The binder covered an exposed β-strand, the loops around it and a neighbouring hydrophobic patch on a Uma2 family endonuclease from Streptomyces. It was a nanobody, numbered here sequentially along the chain, as is the target. Nothing described was made or assayed, and all structures and effects on binding are predictions.

Target sequence: MTLAQWAYAAAEVPVYFIADPHAGRCRVFTHPQDGAYKRDLTVTYGEPVDLTDTVLGITLPTDEFPRD

Starting nanobody: DVQLVESGGGLVNPGGSLRLSCAASGRTISTDTIGWFRQAPGKEREFVVAINPRGIPLDAVSLEGRFTISRDNAKNTVYLQINSLRPEDTAVYYCASYRARGGIVIISSGLADYWGQGTLVTVSS

In the starting model, CDR3 residues V105 and I107 hydrogen-bonded backbone to backbone with the target strand V15–A19, while I104 and I106 flanked target F17. Binder T33, N52 and L58 surrounded target Y16, and framework residues E44 and F47 met target H22 and I18. Each trial edited the best nanobody so far, called the template, and was compared with it.

## Trial 1

N52D, I56D and S109Q together ranked far lower than the starting design and were discarded. In CDR2, N52 had lain against target Y16 and hydrogen-bonded to Y37, and I56 had covered target G35 and Y37. S109, in CDR3, only grazed target D68. The variant could not be placed reliably. Two new carboxylates beside aromatic rings and the acidic target E12 were plausibly unfavourable.

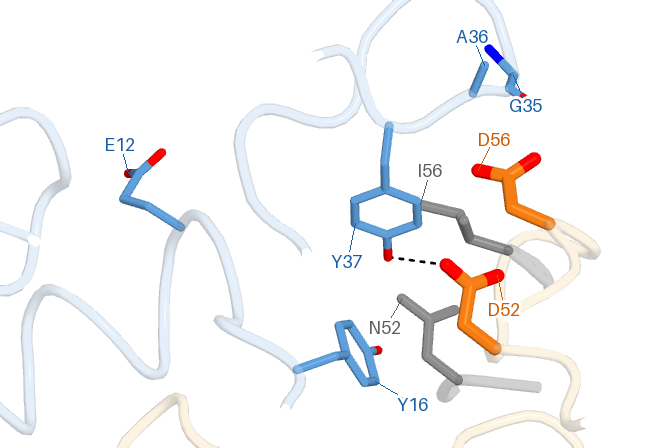
N52D and I56D near target E12, Y16 and Y37, with old side chains in gray, new ones in orange and target residues in blue. Here and below, any dashes link polar atoms that lie close in one sampled model; the text follows the consensus of the predictions, so the two can differ.

## Trial 2

With N52S and R54N, the modelled interface improved, and this variant became the template. S52 stayed against target Y16 but exchanged the hydrogen bond to Y37 for one to E12. R54 had rested on target A11 and E12, whereas N54 both touched and hydrogen-bonded to E12. Binder I56 also reached target A36. Compact, neutral hydrogen-bond donors appeared to suit this acidic spot, although neither edit was isolated.

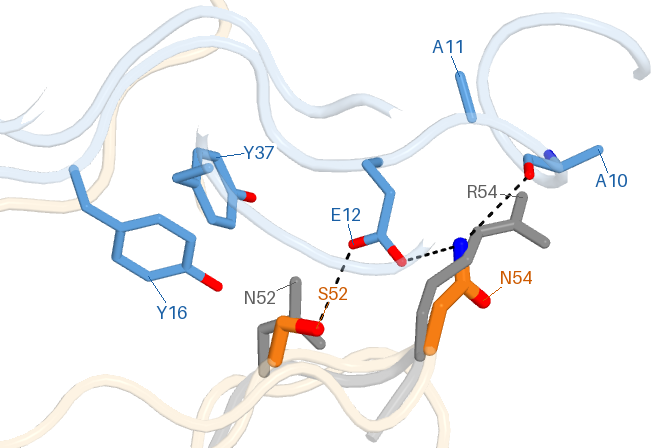
N52S and R54N beside target A11, E12, Y16 and Y37.

## Trial 3

The combination L58I, G103N and L111I was predicted to be severely damaging. L58 had nestled among target Y16, F29 and Y37, G103 had made a backbone hydrogen bond with target V15, and L111 had touched target P66. No dependable binding mode emerged. Isoleucine branches closer to the backbone than leucine and may have fitted the aromatic cluster poorly, while asparagine may have crowded the strand pairing.

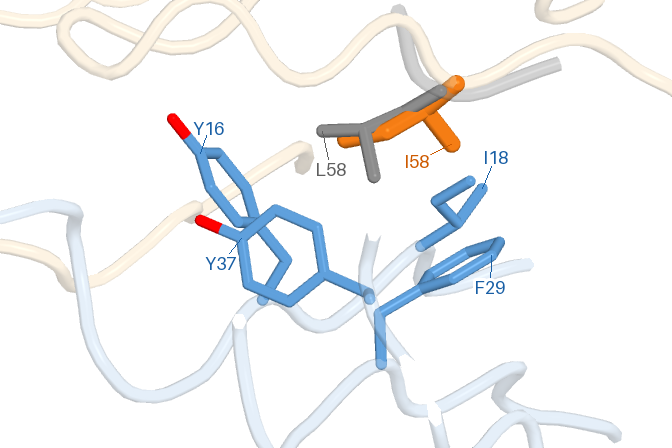
L58I, overlaid on the template's pose, among target Y16, F29 and Y37.

## Trial 4

A variant carrying S52F, D59S and G103L was much less likely to bind, by the model. The template had used S52 against target E12 and Y16, the D59 backbone against target R27, and the G103 backbone against target V15. The new pose was too uncertain to interpret, but bulky side chains in place of serine and glycine could have obstructed close approach.

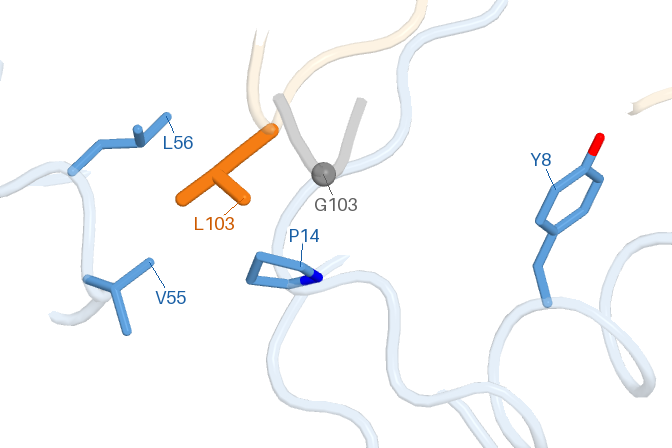
G103L near target Y8, P14, V55 and L56.

## Trial 5

N54S, G103S and I107F ranked far below the template. N54 had hydrogen-bonded to target E12. G103 and I107 had held opposite ends of the strand pairing, with the I107 side chain over target Y16 and I18. The model found no convincing placement. A phenyl ring may have been too large there, or position 103 may have needed the backbone freedom of glycine.

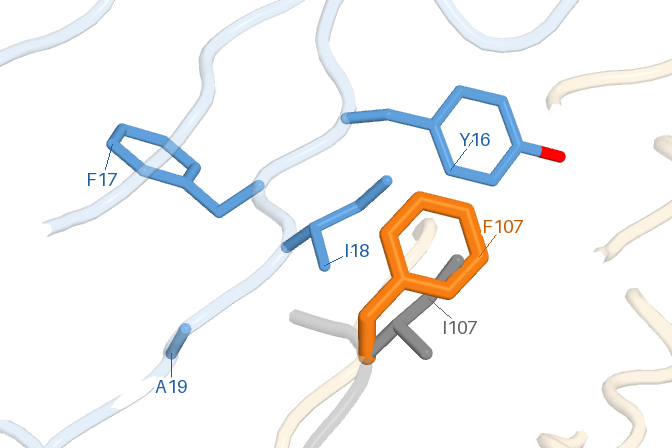
I107F, superposed on the template's pose, beside target Y16, F17, I18 and A19.

## Trial 6

A100T and L111F, both in CDR3, were predicted to be tolerated, leaving the ranking essentially unchanged, and were not kept. A100 had only brushed target Y8 and V13, whereas T100 sat firmly against V13. F111 touched target P66, just as leucine had, and binder D59 lost its backbone hydrogen bond to target R27. The larger side chains thus fitted without evident net gain.

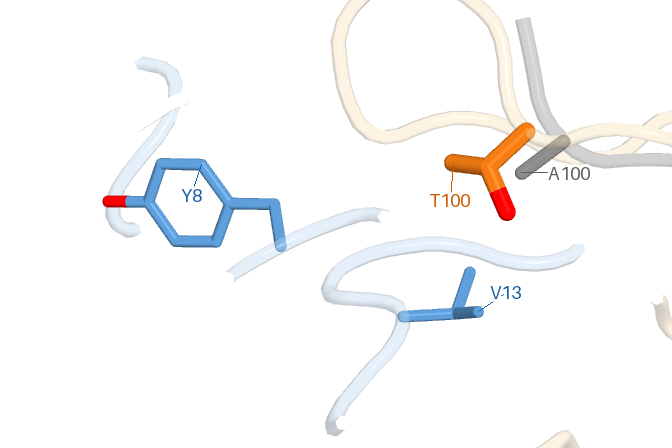
A100T next to target Y8 and V13.

## Trial 7

The modelled interface deteriorated with N54G and V105I. G54 reached target E12 only through a backbone hydrogen bond, giving up the side-chain contact. I105 preserved valine's strand pairing and its contacts with target V13 and Y16. Nearby, binder I104 traded target L60 for V15, I106 gained target P66, and S109 hydrogen-bonded to target D68. These mixed changes did not clearly explain the decline.

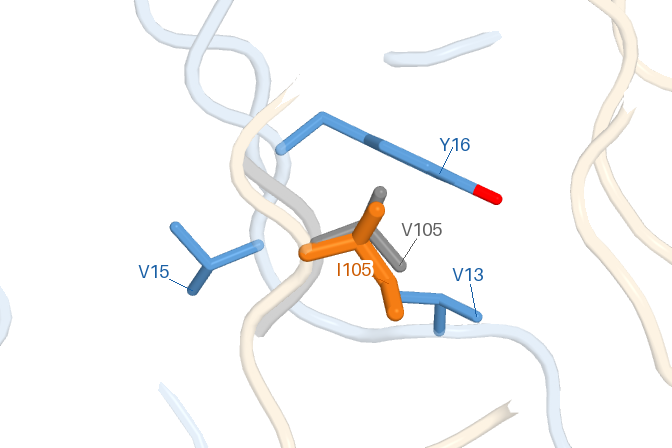
V105I against target V13, V15 and Y16.

## Trial 8

A100T, S109I and G110H were predicted to strengthen binding, and all were carried into the template. T100 again met target V13. I109 replaced a marginal contact with target D68 by a nonpolar one with P21. G110 had lacked any stable partner, but H110 lay against target P21, P66 and D68 and hydrogen-bonded to D68.

Histidine offers a flat ring for prolines and a donor for a carboxylate, which probably suited this site. The gain came despite binder E44 approaching the like-charged target D68, and despite binder I56 and V105 losing target A36 and V13, respectively.

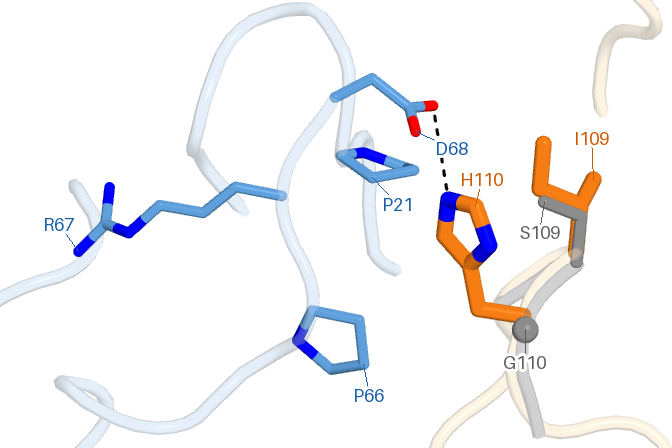
S109I and G110H beside target P21, P66 and D68.

## Trial 9

S52D with T100M made binding far less likely, by the model. In the template, S52 now contacted only target Y16, and T100 touched target V13. The variant had no trustworthy pose. As in trial 1, aspartate at 52 may have been repelled by target E12, though the longer methionine could also have interfered.

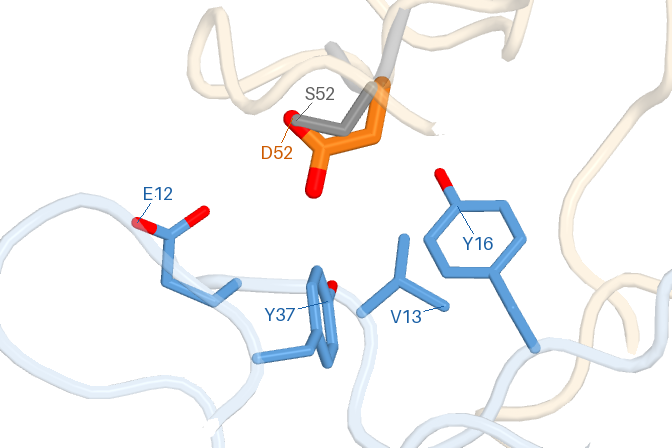
S52D, laid over the template's pose, near target E12, Y16 and Y37.

## Trial 10

I56V, S108G and L111F ranked higher and formed the new template. V56 kept target G35 and Y37 while releasing E12. S108 had skimmed target A19 and P21, and G108 skimmed only A19. F111 extended leucine's contact with target P66 to A19 and F65. Binder V105 regained target V13, and binder E44 was no longer close to target D68.

Fuller aromatic coverage of a nonpolar patch was a likely contributor. However, F111 had reached only P66 in trial 6, so its value may have depended on the neighbouring edits at 108–110.

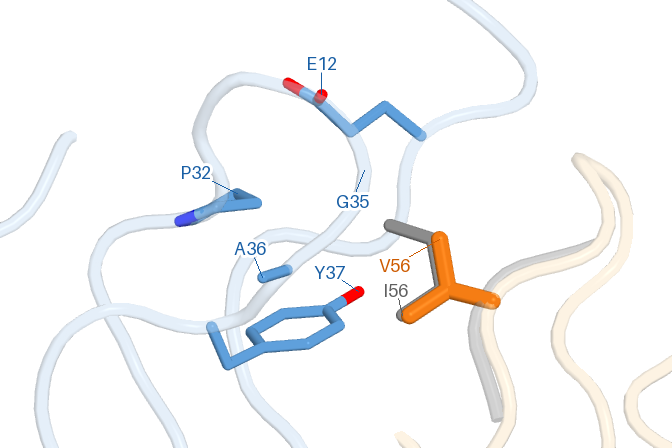
I56V near target E12, G35 and Y37.

## Trial 11

N54Q, G108S and F111M were predicted to weaken binding. Q54 pressed against target A11 and E12, which N54 by now hardly reached, and S108 restored a faint contact with target P21. M111 retained target P66 but lost A19 and F65. The loss of the ring seemed to outweigh the added contact in CDR2.

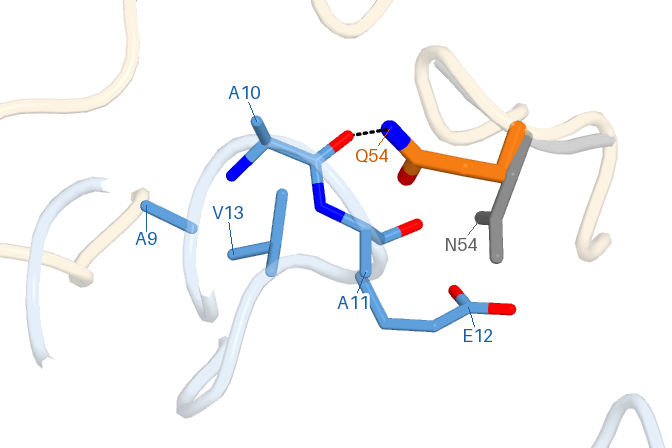
N54Q beside target A11, E12 and V13.

## Trial 12

The modelled interface deteriorated sharply after L58I, V105L and H110G. The original residues had occupied three separate sites: L58 in the target's aromatic cluster, V105 on its strand, and H110 at its P21, P66 and D68. No reliable complex was obtained. Leucine favours strands less than valine does, and glycine cannot supply histidine's side-chain contacts, so several causes were possible.

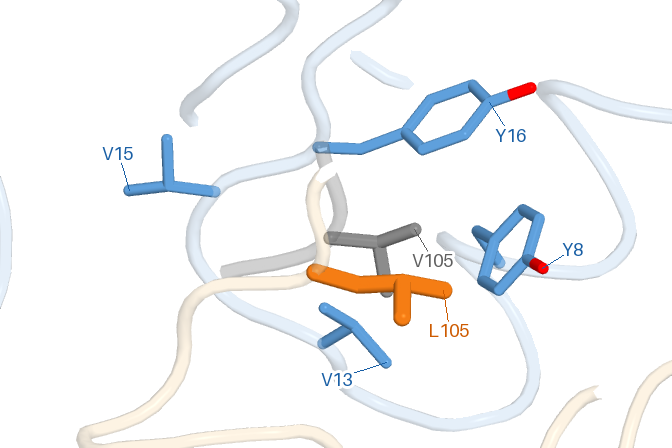
V105L near target V13, V15 and Y16.

## Trial 13

I104D and I106Y were predicted to weaken binding greatly. I104 had sat among target F17, L56 and L60, and I106 between target F17 and F65. The variant's position was left unresolved. Burying a carboxylate in this hydrophobic patch would be costly, and tyrosine added both bulk and a hydroxyl.

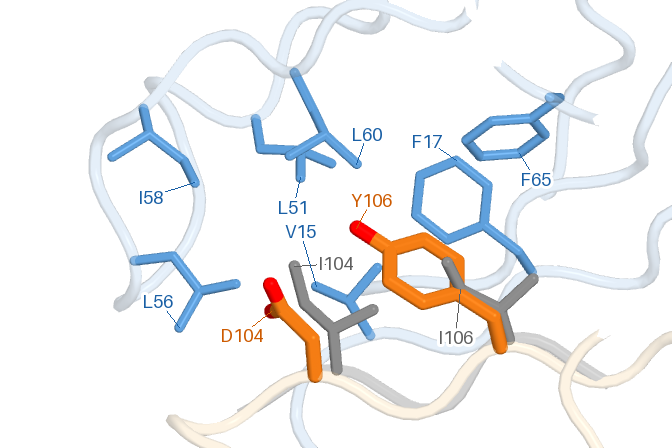
I104D and I106Y, overlaid on the template's pose, facing target F17, L56, L60 and F65.

## Trial 14

With I109T, H110G and F111L, the design ranked much lower. T109 lost target P21, G110 lost target P21, P66 and D68, and L111 kept only target P66. Binder I104 also left target L60, while V56 gained target A36. Because the model still yielded a pose, this trial gave the clearest indication that the side chains at 109–111 mattered as a group.

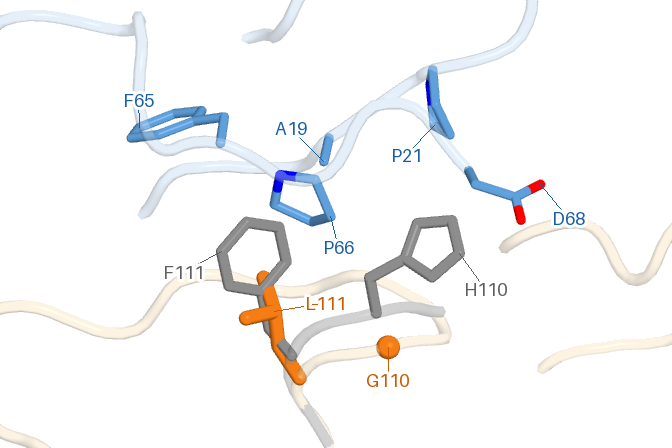
H110G and F111L near target A19, P21, F65, P66 and D68.

## Trial 15

S52H, G103D and F111M were predicted to be highly damaging. They replaced the small residue against target Y16, the glycine paired with target V15, and the ring over target A19, F65 and P66. The model could not settle on a pose. Every replacement of G103 had accompanied such a result, suggesting little room for a side chain, although none was tried alone.

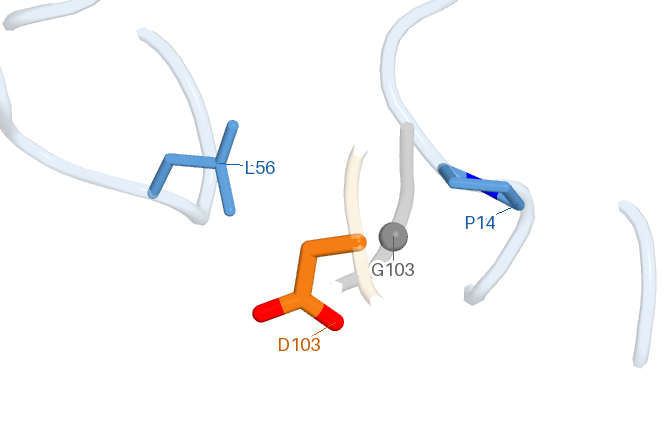
G103D near target P14 and L56.

## Trial 16

Binding was far less likely, by the model, with S52E, H110G and F111L. The edits put an acid where serine had met target Y16 and removed both rings from around target P66. Unlike trial 14, which shared the last two edits, this one gave no credible pose, hinting that glutamate near target E12 added a penalty.

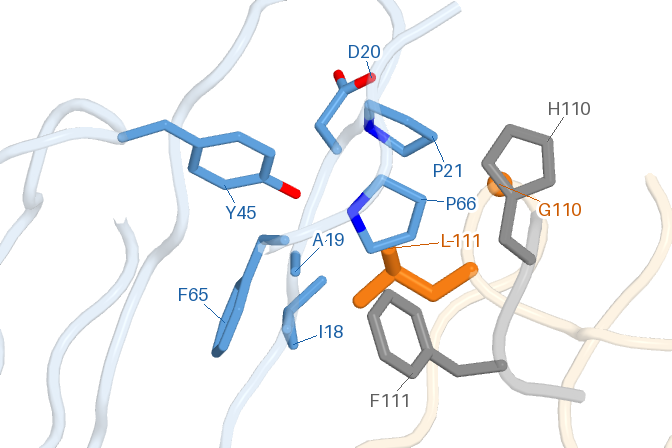
H110G and F111L near target A19, P21, F65 and P66.

## Trial 17

P53V, I107M and F111V ranked far lower. P53, in CDR2, had rested on target V13, but V53 only grazed target A11, V13 and Y16. M107 maintained the strand pairing and the contacts with target Y16 and I18. V111 lost target A19 and F65 and scarcely reached P66, and binder E44 again approached target D68. Intact strand pairing was apparently insufficient once the flanking contacts loosened.

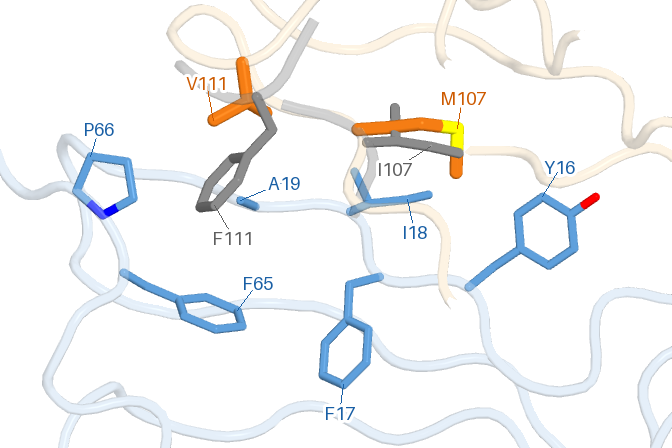
I107M and F111V along target Y16, I18, A19, F65 and P66.

## Trial 18

S52N, P53K and I106V were predicted to weaken binding substantially. N52 kept target Y16 and recovered the hydrogen bond to Y37, but K53 gave up target V13 for glancing contacts with E12, P14 and Y16. The shorter V106 held target F17 but lost F65. Binder T100 and V105 gained target P14, while V105 lost V13 and I107 lost Y16. The restored hydrogen bond seemingly could not offset the lost nonpolar contacts.

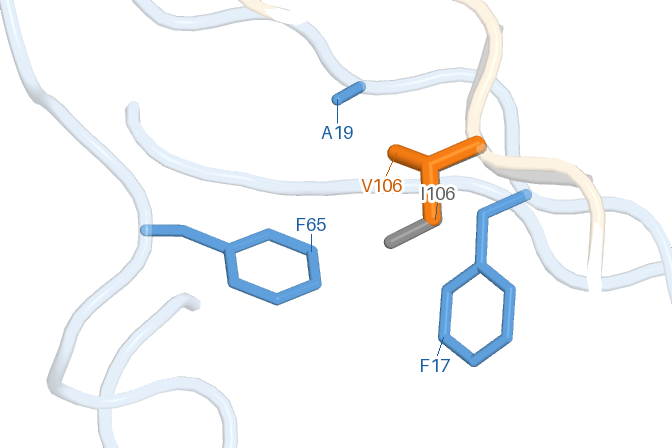
I106V beside target F17, A19 and F65.

## Final design

The best design was that of trial 10, carrying N52S, R54N, I56V, A100T, S108G, S109I, G110H and L111F. It ranked far higher than the starting nanobody, and its interface was predicted with confidence.

Final nanobody: DVQLVESGGGLVNPGGSLRLSCAASGRTISTDTIGWFRQAPGKEREFVVAISPNGVPLDAVSLEGRFTISRDNAKNTVYLQINSLRPEDTAVYYCASYRTRGGIVIIGIHFADYWGQGTLVTVSS

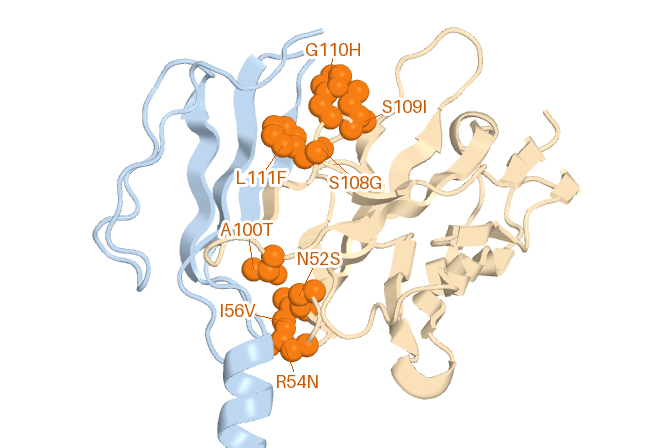
The final complex, with the target in pale blue, the binder in pale orange and side chains that differ from the start as orange spheres.

## Preferences of the target

The predictions favoured a CDR3 that paired with target V15–A19, using glycine at 103 and branched hydrophobic residues at 104–107, with I104 and I106 covering target F17, L56, L60 and F65. They also favoured a hydrophobe at 109 for target P21, histidine at 110 for the prolines and D68, and phenylalanine at 111 for A19, F65 and P66. Around target V13, Y16, F29 and Y37, the preferred binder had T33, a small neutral residue at 52, proline at 53, a compact hydrophobe at 56 and leucine at 58.

Lower-ranked designs had acids at 52, 56 or 104, bulk at 52, any tested side chain at 103, isoleucine at 58, or trimmed side chains at 106 and 109–111. Since edits always came in groups, these predicted preferences were firmer for regions than for single residues.